Scientist: What surface does this minibinder cover?

Colleague: A patch on a DUF1488 domain-containing protein from Mesorhizobium, made of a helix, nearby strands and their loops. The binder's second and third helices lie against it.

Scientist: The target sequence is MARIAYCTTIRDELLNIDVLPDFECEVVVSVERDGYIAIDAVYRDGKSLAFGTEFTKSVAADVANHAEIDLNTPGNFYREQALAKEAA

The starting binder is NNPYAIFASALQEILKNVKDKKEKKEFLKELLKEMVADLFKELEKEDEIDEEEKKEIEKVIDESYKIYKEIKKIIAQ

Here is the predicted structure of the unmutated complex.
């Protein structure tokens, strides 16, 4: 498992607005046997977003979805970081 | 006293005076962006206070998030 710094813009896709631009966080990832990268947790300032209020759980789900796409996209900056950390 | 009642009253008054549907939606979208930013400011305070005050802030955050969801329904209509 690796913990990497991650930055994404949290959008409300239904309304097409940026609700949290440039949201900085950390994601914990693991590489599965078939090479797929799974998102295990989302943290901000050392605090798990998946544990707490309904609001932070919604943000964590959004971040995890964005990160899962990025980390499984060939050539993506965050993918290369995650693979490098796993190899170390 | 109730933040839901305060937001609902202000929203109703604003919607009453705005006749252009597109203008109403743009105003409400901007309000939602400000509410989300404010919610995260409240979360940052949790590290500076005791557990009882932390729970009260979390309650305010969840209540504000309910208002966010109601406004979103209005925009989607």
């Amino acid at each position: 498992m690796a913990r990497i710094a991650y930055c994404t813009t949290i959008r409300d896709e239904l309304l097409n607005i940026d609700v949290l631009p440039d949201f900085e966080c950390e994601v914990v990832v693991s590489v599965e046997r078939d090479g797929y990268i799974a998102i295990d947790a989302v943290y901000r300032d050392g605090k798990s977003l998946a544990f707490g209020t309904e609001f932070t759980k919604s943000v964590a789900a959004d971040v995890a979805n964005h990160a899962e796409i990025d980390l499984n996209t060939p050539g993506n900056f965050y993918r290369e970081q995650a693979l490098a950390k796993e190899a170390a | 006293n109730n933040p839901y009642a305060i937001f609902a009253s202000a929203l109703q008054e604003i919607l009453k005076n705005v006749k252009d549907k597109k203008e109403k939606k743009e105003f409400l979208k901007e309000l939602l962006k400000e509410m989300v930013a404010d919610l995260f400011k409240e979360l940052e305070k949790e590290d500076e206070i005791d557990e009882e005050e932390k729970k009260e802030i979390e309650k305010v955050i969840d209540e504000s998030y309910k208002i966010y969801k109601e406004i979103k329904k209005i925009i989607a209509q």

How are mutations judged?

Colleague: Each variant is built on the running best and compared with it. All structures and outcomes come from computer predictions of the interface, not from measurements.

Scientist: The binder's Phe40 rests against the target's Leu20, Phe23, Arg44, Phe55 and Val59. Is F40L a stronger binder than the starting design?

Colleague: No, it is predicted to be weaker. The model cannot place it reliably, perhaps because leucine fills this largely hydrophobic pocket less well than a ring.

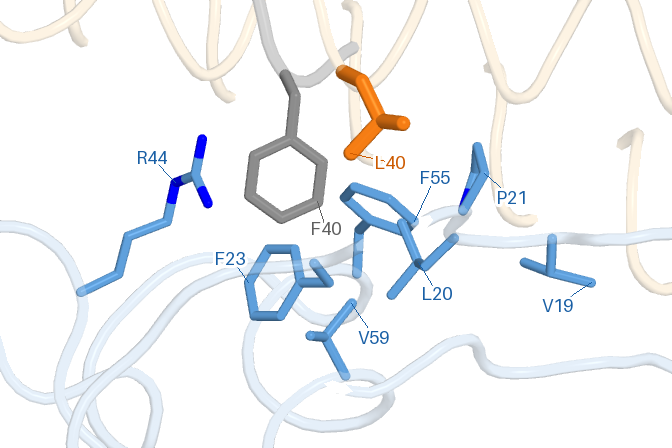
F40L near the target's Leu20, Phe23, Arg44, Phe55 and Val59, with the old side chain gray, the new one orange and target residues blue. Each close-up shows one of several predicted models, with close polar atoms joined by dashes; only those that persist from model to model count as bonds in the text.

Scientist: The binder's Lys33 touches the target's Ile17, while its Asp62 meets Thr53 and hydrogen-bonds to the Glu54 backbone. Does K33I/D62Q compromise recognition?

Colleague: Yes, predicted recognition suffers. No trustworthy binding position emerges, and either mutation could be responsible.

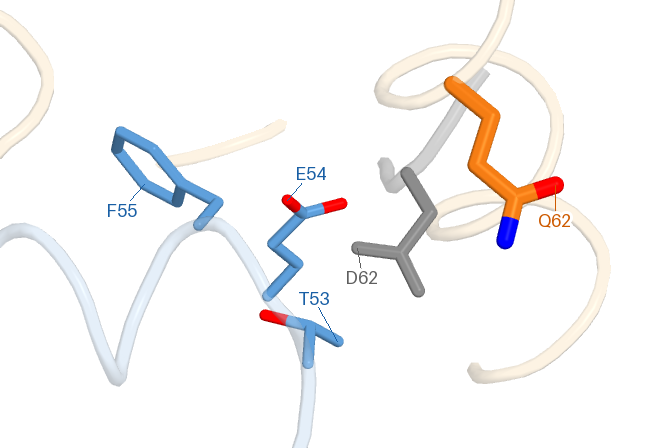
D62Q laid onto the earlier design's pose, beside the target's Thr53, Glu54 and Phe55.

Scientist: The binder's Glu44 forms a salt bridge with the target's Arg44. Does E44D lose affinity?

Colleague: No, it gains predicted affinity and becomes the running best. Aspartate keeps the bridge, though it sits near the like-charged target Asp45, and the binder's Tyr65 packs less against Ser58. A shorter side chain may be cheaper to immobilize, but the contacts alone don't explain the gain.

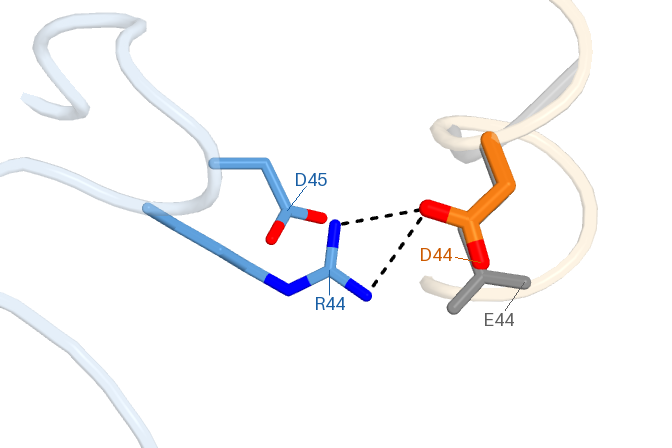
E44D with the target's Arg44 and Asp45.

Scientist: The binder's Glu46 now only grazes the target's Lys47, and its Asp62 still meets Thr53 and the Glu54 backbone. How would you describe the impact of E46L/D62E?

Colleague: Negative, the model suggests. Leu46 finds no lasting contact, and Glu62 merely brushes the target's Glu54. Losing the backbone hydrogen bond may matter, but so may removing an acid near a lysine.

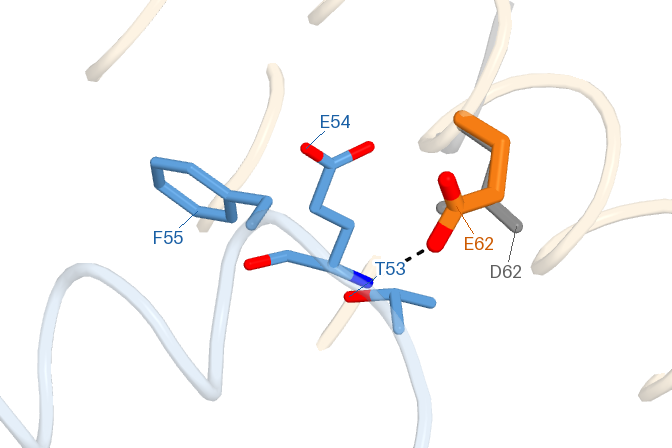
D62E beside the target's Thr53, Glu54 and Phe55.

Scientist: The binder's Tyr65 lies against the target's Glu54 and Phe55 and hydrogen-bonds to Ser58. Rate Y65F: helps, hurts, or neutral?

Colleague: It helps greatly in the prediction, making a new running best. Phe65 packs against Glu54, Phe55 and Ser58, while the binder's Asp62 adds packing on Glu54 and a hydrogen bond to the Phe55 backbone. Dropping the hydroxyl probably lets the helices settle together better, outweighing the lost bond.

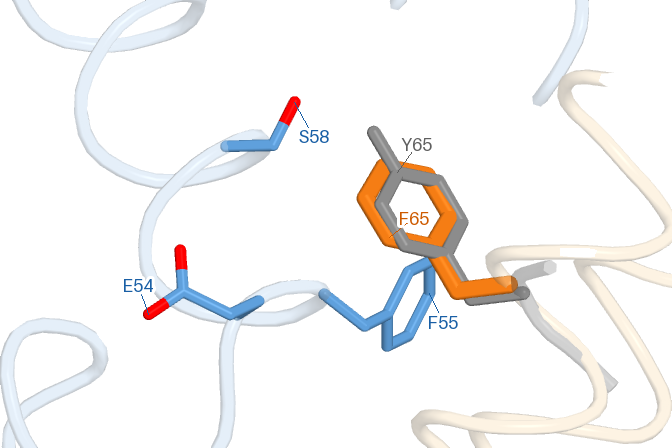
Y65F against the target's Glu54, Phe55 and Ser58.

Scientist: The binder's Lys33 now skims the target's Ile17, Asp18 and Val19, and its Glu58 rests on Gly52 and Thr53. Does K33W/E58Q bind more strongly than the running best?

Colleague: No, predicted binding is far weaker, and the placement is uncertain. Tryptophan may crowd the target strand, though the lost charges could also contribute.

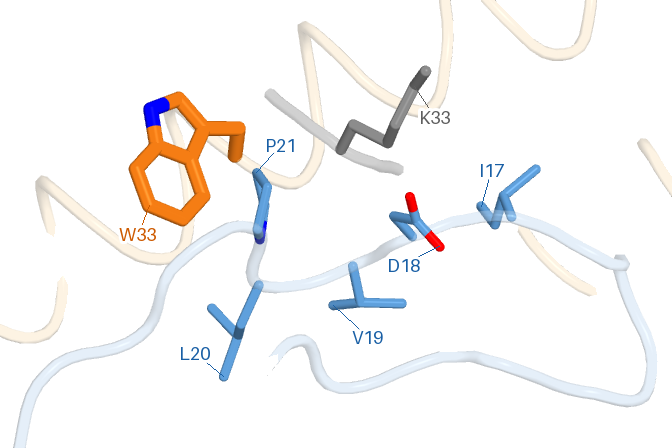
K33W near the target's Ile17, Asp18 and Val19.

Scientist: The binder's Val36 touches the target's Val19, Leu20 and Phe55, and its Leu39 also meets Phe55. Does V36T/L39I compromise recognition?

Colleague: Yes, severely, according to the model. Ile39 still reaches Phe55, but Thr36 doesn't, and the binder's Asp62 loses its recently gained contacts. A hydroxyl probably suits this greasy spot poorly, and both new residues are poorer helix formers than leucine. Their effects can't be separated.

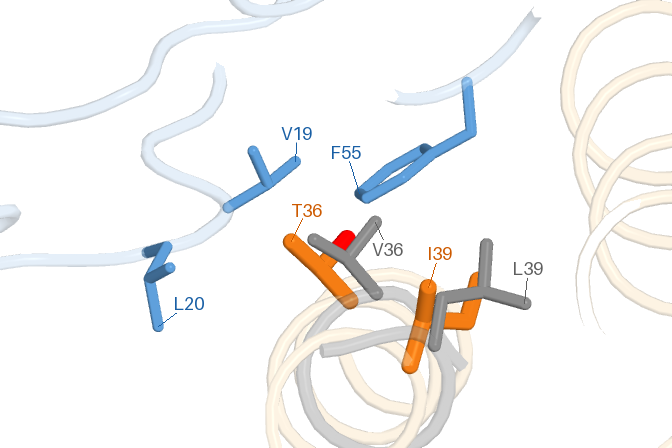
V36T and L39I with the target's Val19, Leu20 and Phe55.

Scientist: The binder's Asp44 pairs with the target's Arg44, and its Phe65 covers Glu54, Phe55 and Ser58. Does D44L/F65W lose affinity?

Colleague: Yes, predicted affinity falls. The binder shifts: Leu44 meets the target's Leu20, Phe23 and Phe55, Trp65 keeps only Phe55, and the binder's Val36 leaves Leu20 and Phe55. New contacts apparently don't repay the lost salt bridge and disturbed packing.

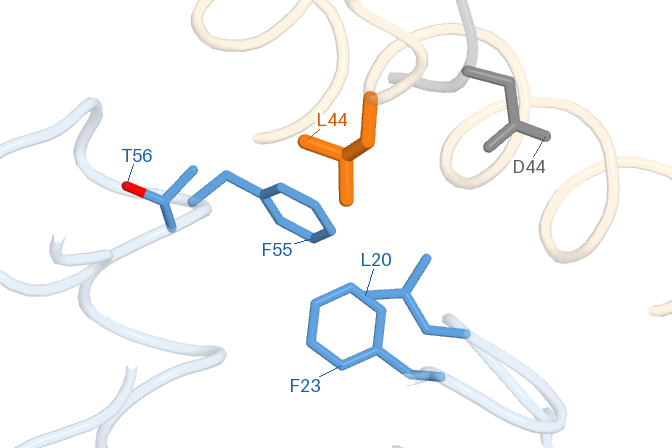
D44L near the target's Leu20, Phe23 and Phe55, with the old binder laid onto the new pose.

Scientist: Take that same salt-bridging Asp44, plus the binder's Glu58 on the target's Gly52 and Thr53. What impact does D44Y/E58I have?

Colleague: Strongly negative, by prediction. Tyr44 packs and hydrogen-bonds with the target's Arg44 and Asp45, but offers no charge. Ile58 keeps only Thr53, and the binder's Phe40 and Asp62 lose some packing. Removing either acid might be the cause.

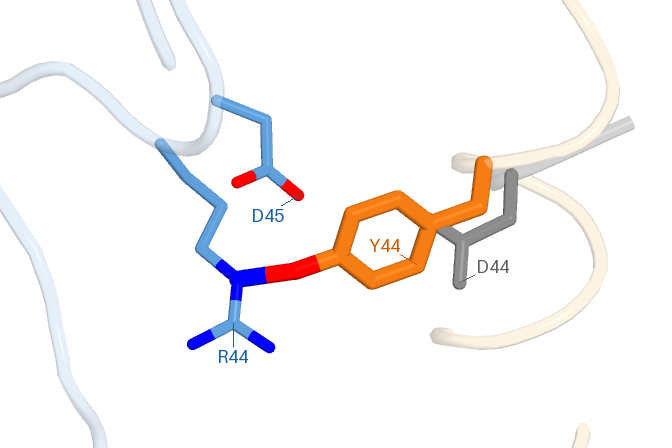
D44Y with the target's Arg44 and Asp45.

Scientist: The binder's Asp44 has both the target's Arg44 and Asp45 nearby. Does D44R help, hurt, or make no difference?

Colleague: It is predicted to hurt badly. The new arginine bridges to Asp45 but brings positive charge close to the target's Arg44. That suggests Arg44 is the charge to complement, consistent with aspartate and glutamate both pairing there.

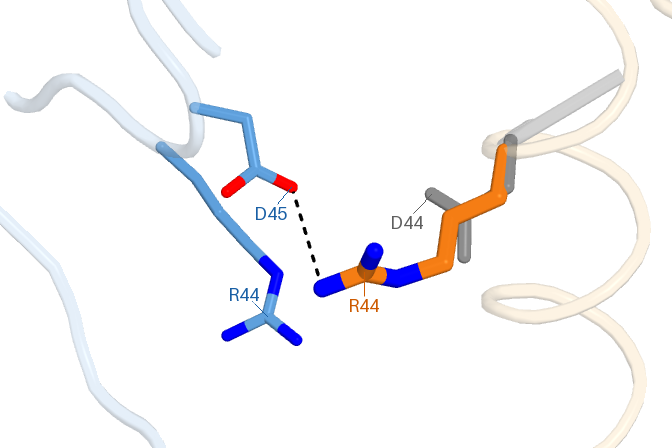
D44R with the target's Arg44 and Asp45.

Scientist: The binder's Leu43 leans on the target's Thr56. Is L43A a stronger binder than the running best?

Colleague: No, it is expected to be much weaker. Alanine hardly reaches Thr56, and the binder's Asp62 loses its packing on Thr53 and Glu54 and its bond to the Phe55 backbone. Leucine's bulk seems to support the neighbouring helix's fit too.

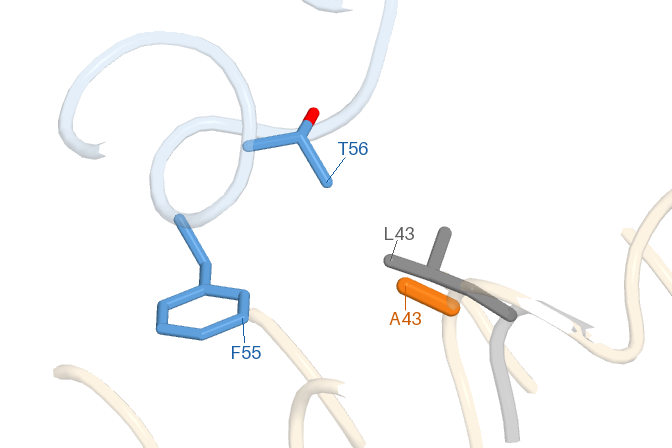
L43A beside the target's Phe55 and Thr56.

Scientist: Back to the binder's Lys33, lightly touching the target's Ile17, Asp18 and Val19. Does K33S compromise recognition?

Colleague: No, predicted recognition is essentially unaffected, so the running best keeps lysine. Serine hydrogen-bonds to the Asp18 backbone and touches Val19. Lysine's charge appears dispensable, so the earlier losses may reflect bulky hydrophobic replacements or their partner mutations.

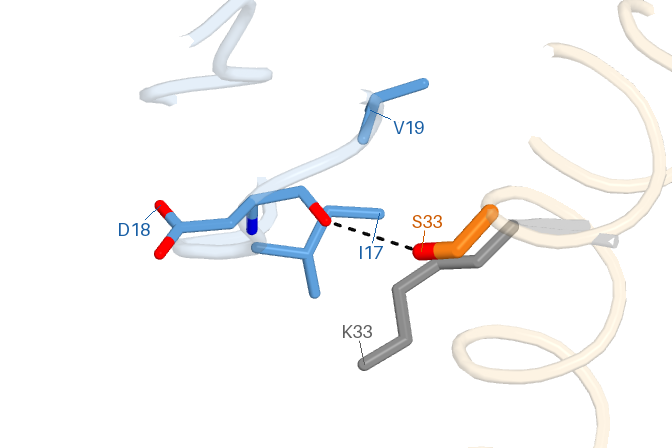
K33S along the target's Ile17, Asp18 and Val19.

Scientist: The binder's Ile49 sits in a loop without stable target contact, and its Ile75 touches the target's Leu15. Does I49V/I75V lose affinity?

Colleague: No, predicted affinity rises substantially, and both mutations join the running best. Val75 still meets Leu15, and Val49 still makes no lasting contact. The contacts don't explain the gain or show which mutation supplies it.

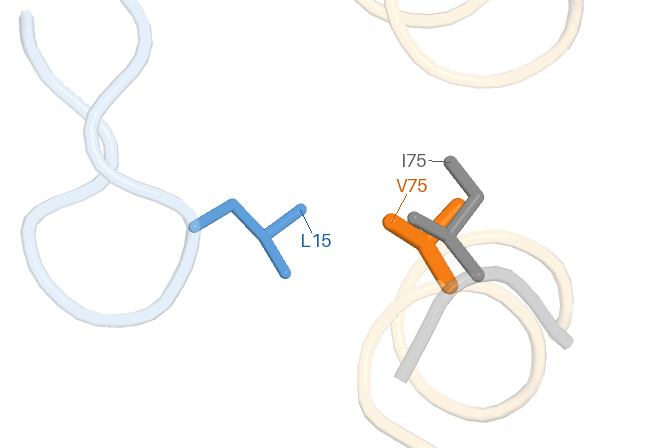
I75V beside the target's Leu15.

Scientist: The binder's Leu39 touches the target's Phe55, while its Asp62 packs on Thr53 and Glu54 and bonds to the Glu54 and Phe55 backbone. How would you describe the impact of L39A/D62E?

Colleague: Negative, in the model. Ala39 still touches Phe55 and Glu62 keeps aspartate's contacts, with small changes elsewhere. Alanine may cover the ring less fully, but glutamate has now appeared in both this and an earlier losing pair, so the cause is unclear.

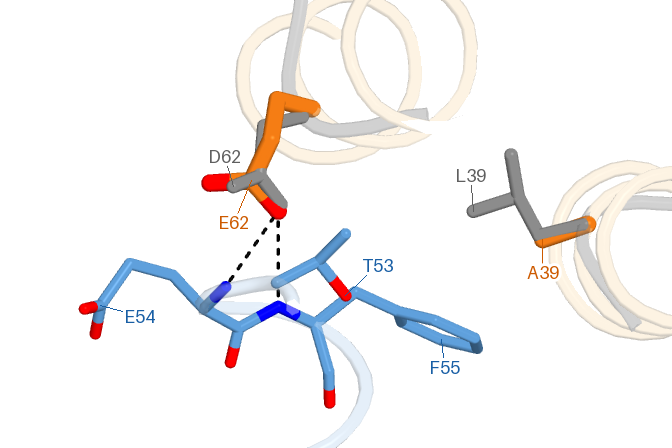
D62E and L39A with the target's Thr53, Glu54 and Phe55.

Scientist: The binder's Leu32 rests on the target's Ile17, and its Ile57 has no regular target partner. How do you rate L32A/I57L?

Colleague: It hurts predicted binding. Ala32 only grazes Leu15 and Ile17, and Leu57 remains out of contact. The binder's Lys29 and Tyr68 pick up the target's Leu15, but thinner coverage of Ile17, or altered packing within the binder, may outweigh that.

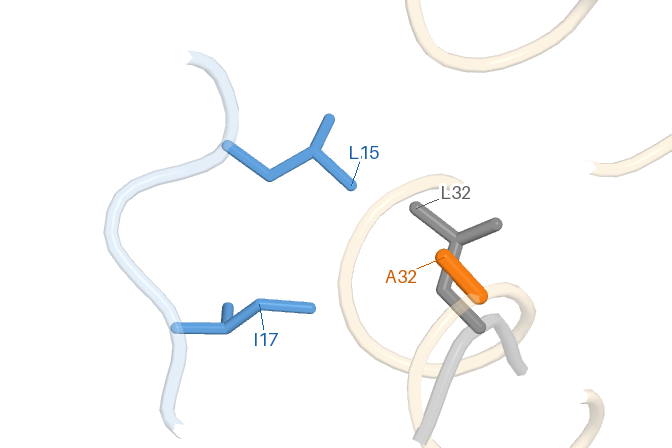
L32A near the target's Leu15 and Ile17.

Scientist: The binder's Phe40 still sits among the target's Leu20, Phe23, Arg44, Phe55 and Val59. Does F40M bind more strongly than the running best?

Colleague: No, more weakly, the model predicts. Methionine keeps the other partners but misses Val59. Together with the leucine result, this suggests the pocket prefers a broad aromatic ring.

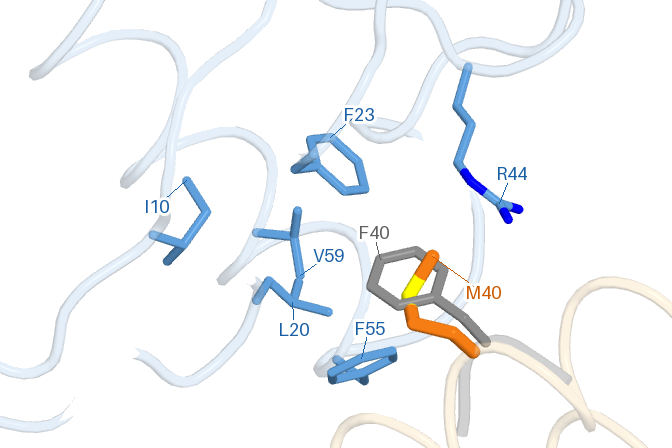
F40M among the target's Leu20, Phe23, Arg44, Phe55 and Val59.

Scientist: Which design is best overall?

Colleague: The one carrying E44D/I49V/Y65F/I75V, with a confidently modelled interface and far better predicted binding than the start. Its sequence is NNPYAIFASALQEILKNVKDKKEKKEFLKELLKEMVADLFKELDKEDEVDEEEKKEIEKVIDESFKIYKEIKKIVAQ

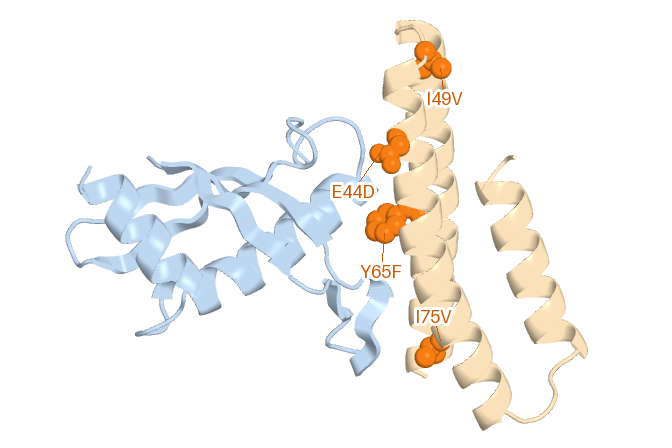
The final complex, with the target pale blue, the binder pale orange and side chains changed from the start as orange spheres.

Scientist: So what does this target want from a binder?

Colleague: The predictions favor hydrophobic packing around the target's Phe55, supplied by the binder's Val36, Leu39, Phe40, Ile61 and Phe65, with Leu43 on neighbouring Thr56. They prefer phenylalanine at both 40 and 65, and a short acid at 44 facing the target's Arg44. The binder's Asp62 bonds to the backbone at the start of the target helix, and no variant replacing it improves. At the far end, the binder's Leu32 and Val75 cover Ile17 and Leu15, while position 33 tolerates serine.

They disfavor leucine or methionine at 40, alanine at 43, a positive charge at 44 and tyrosine's hydroxyl at 65. More tentatively, since the evidence comes from paired mutations, they argue against bulky hydrophobic residues at 33, a polar residue at 36, and trimming 32 or 39 to alanine.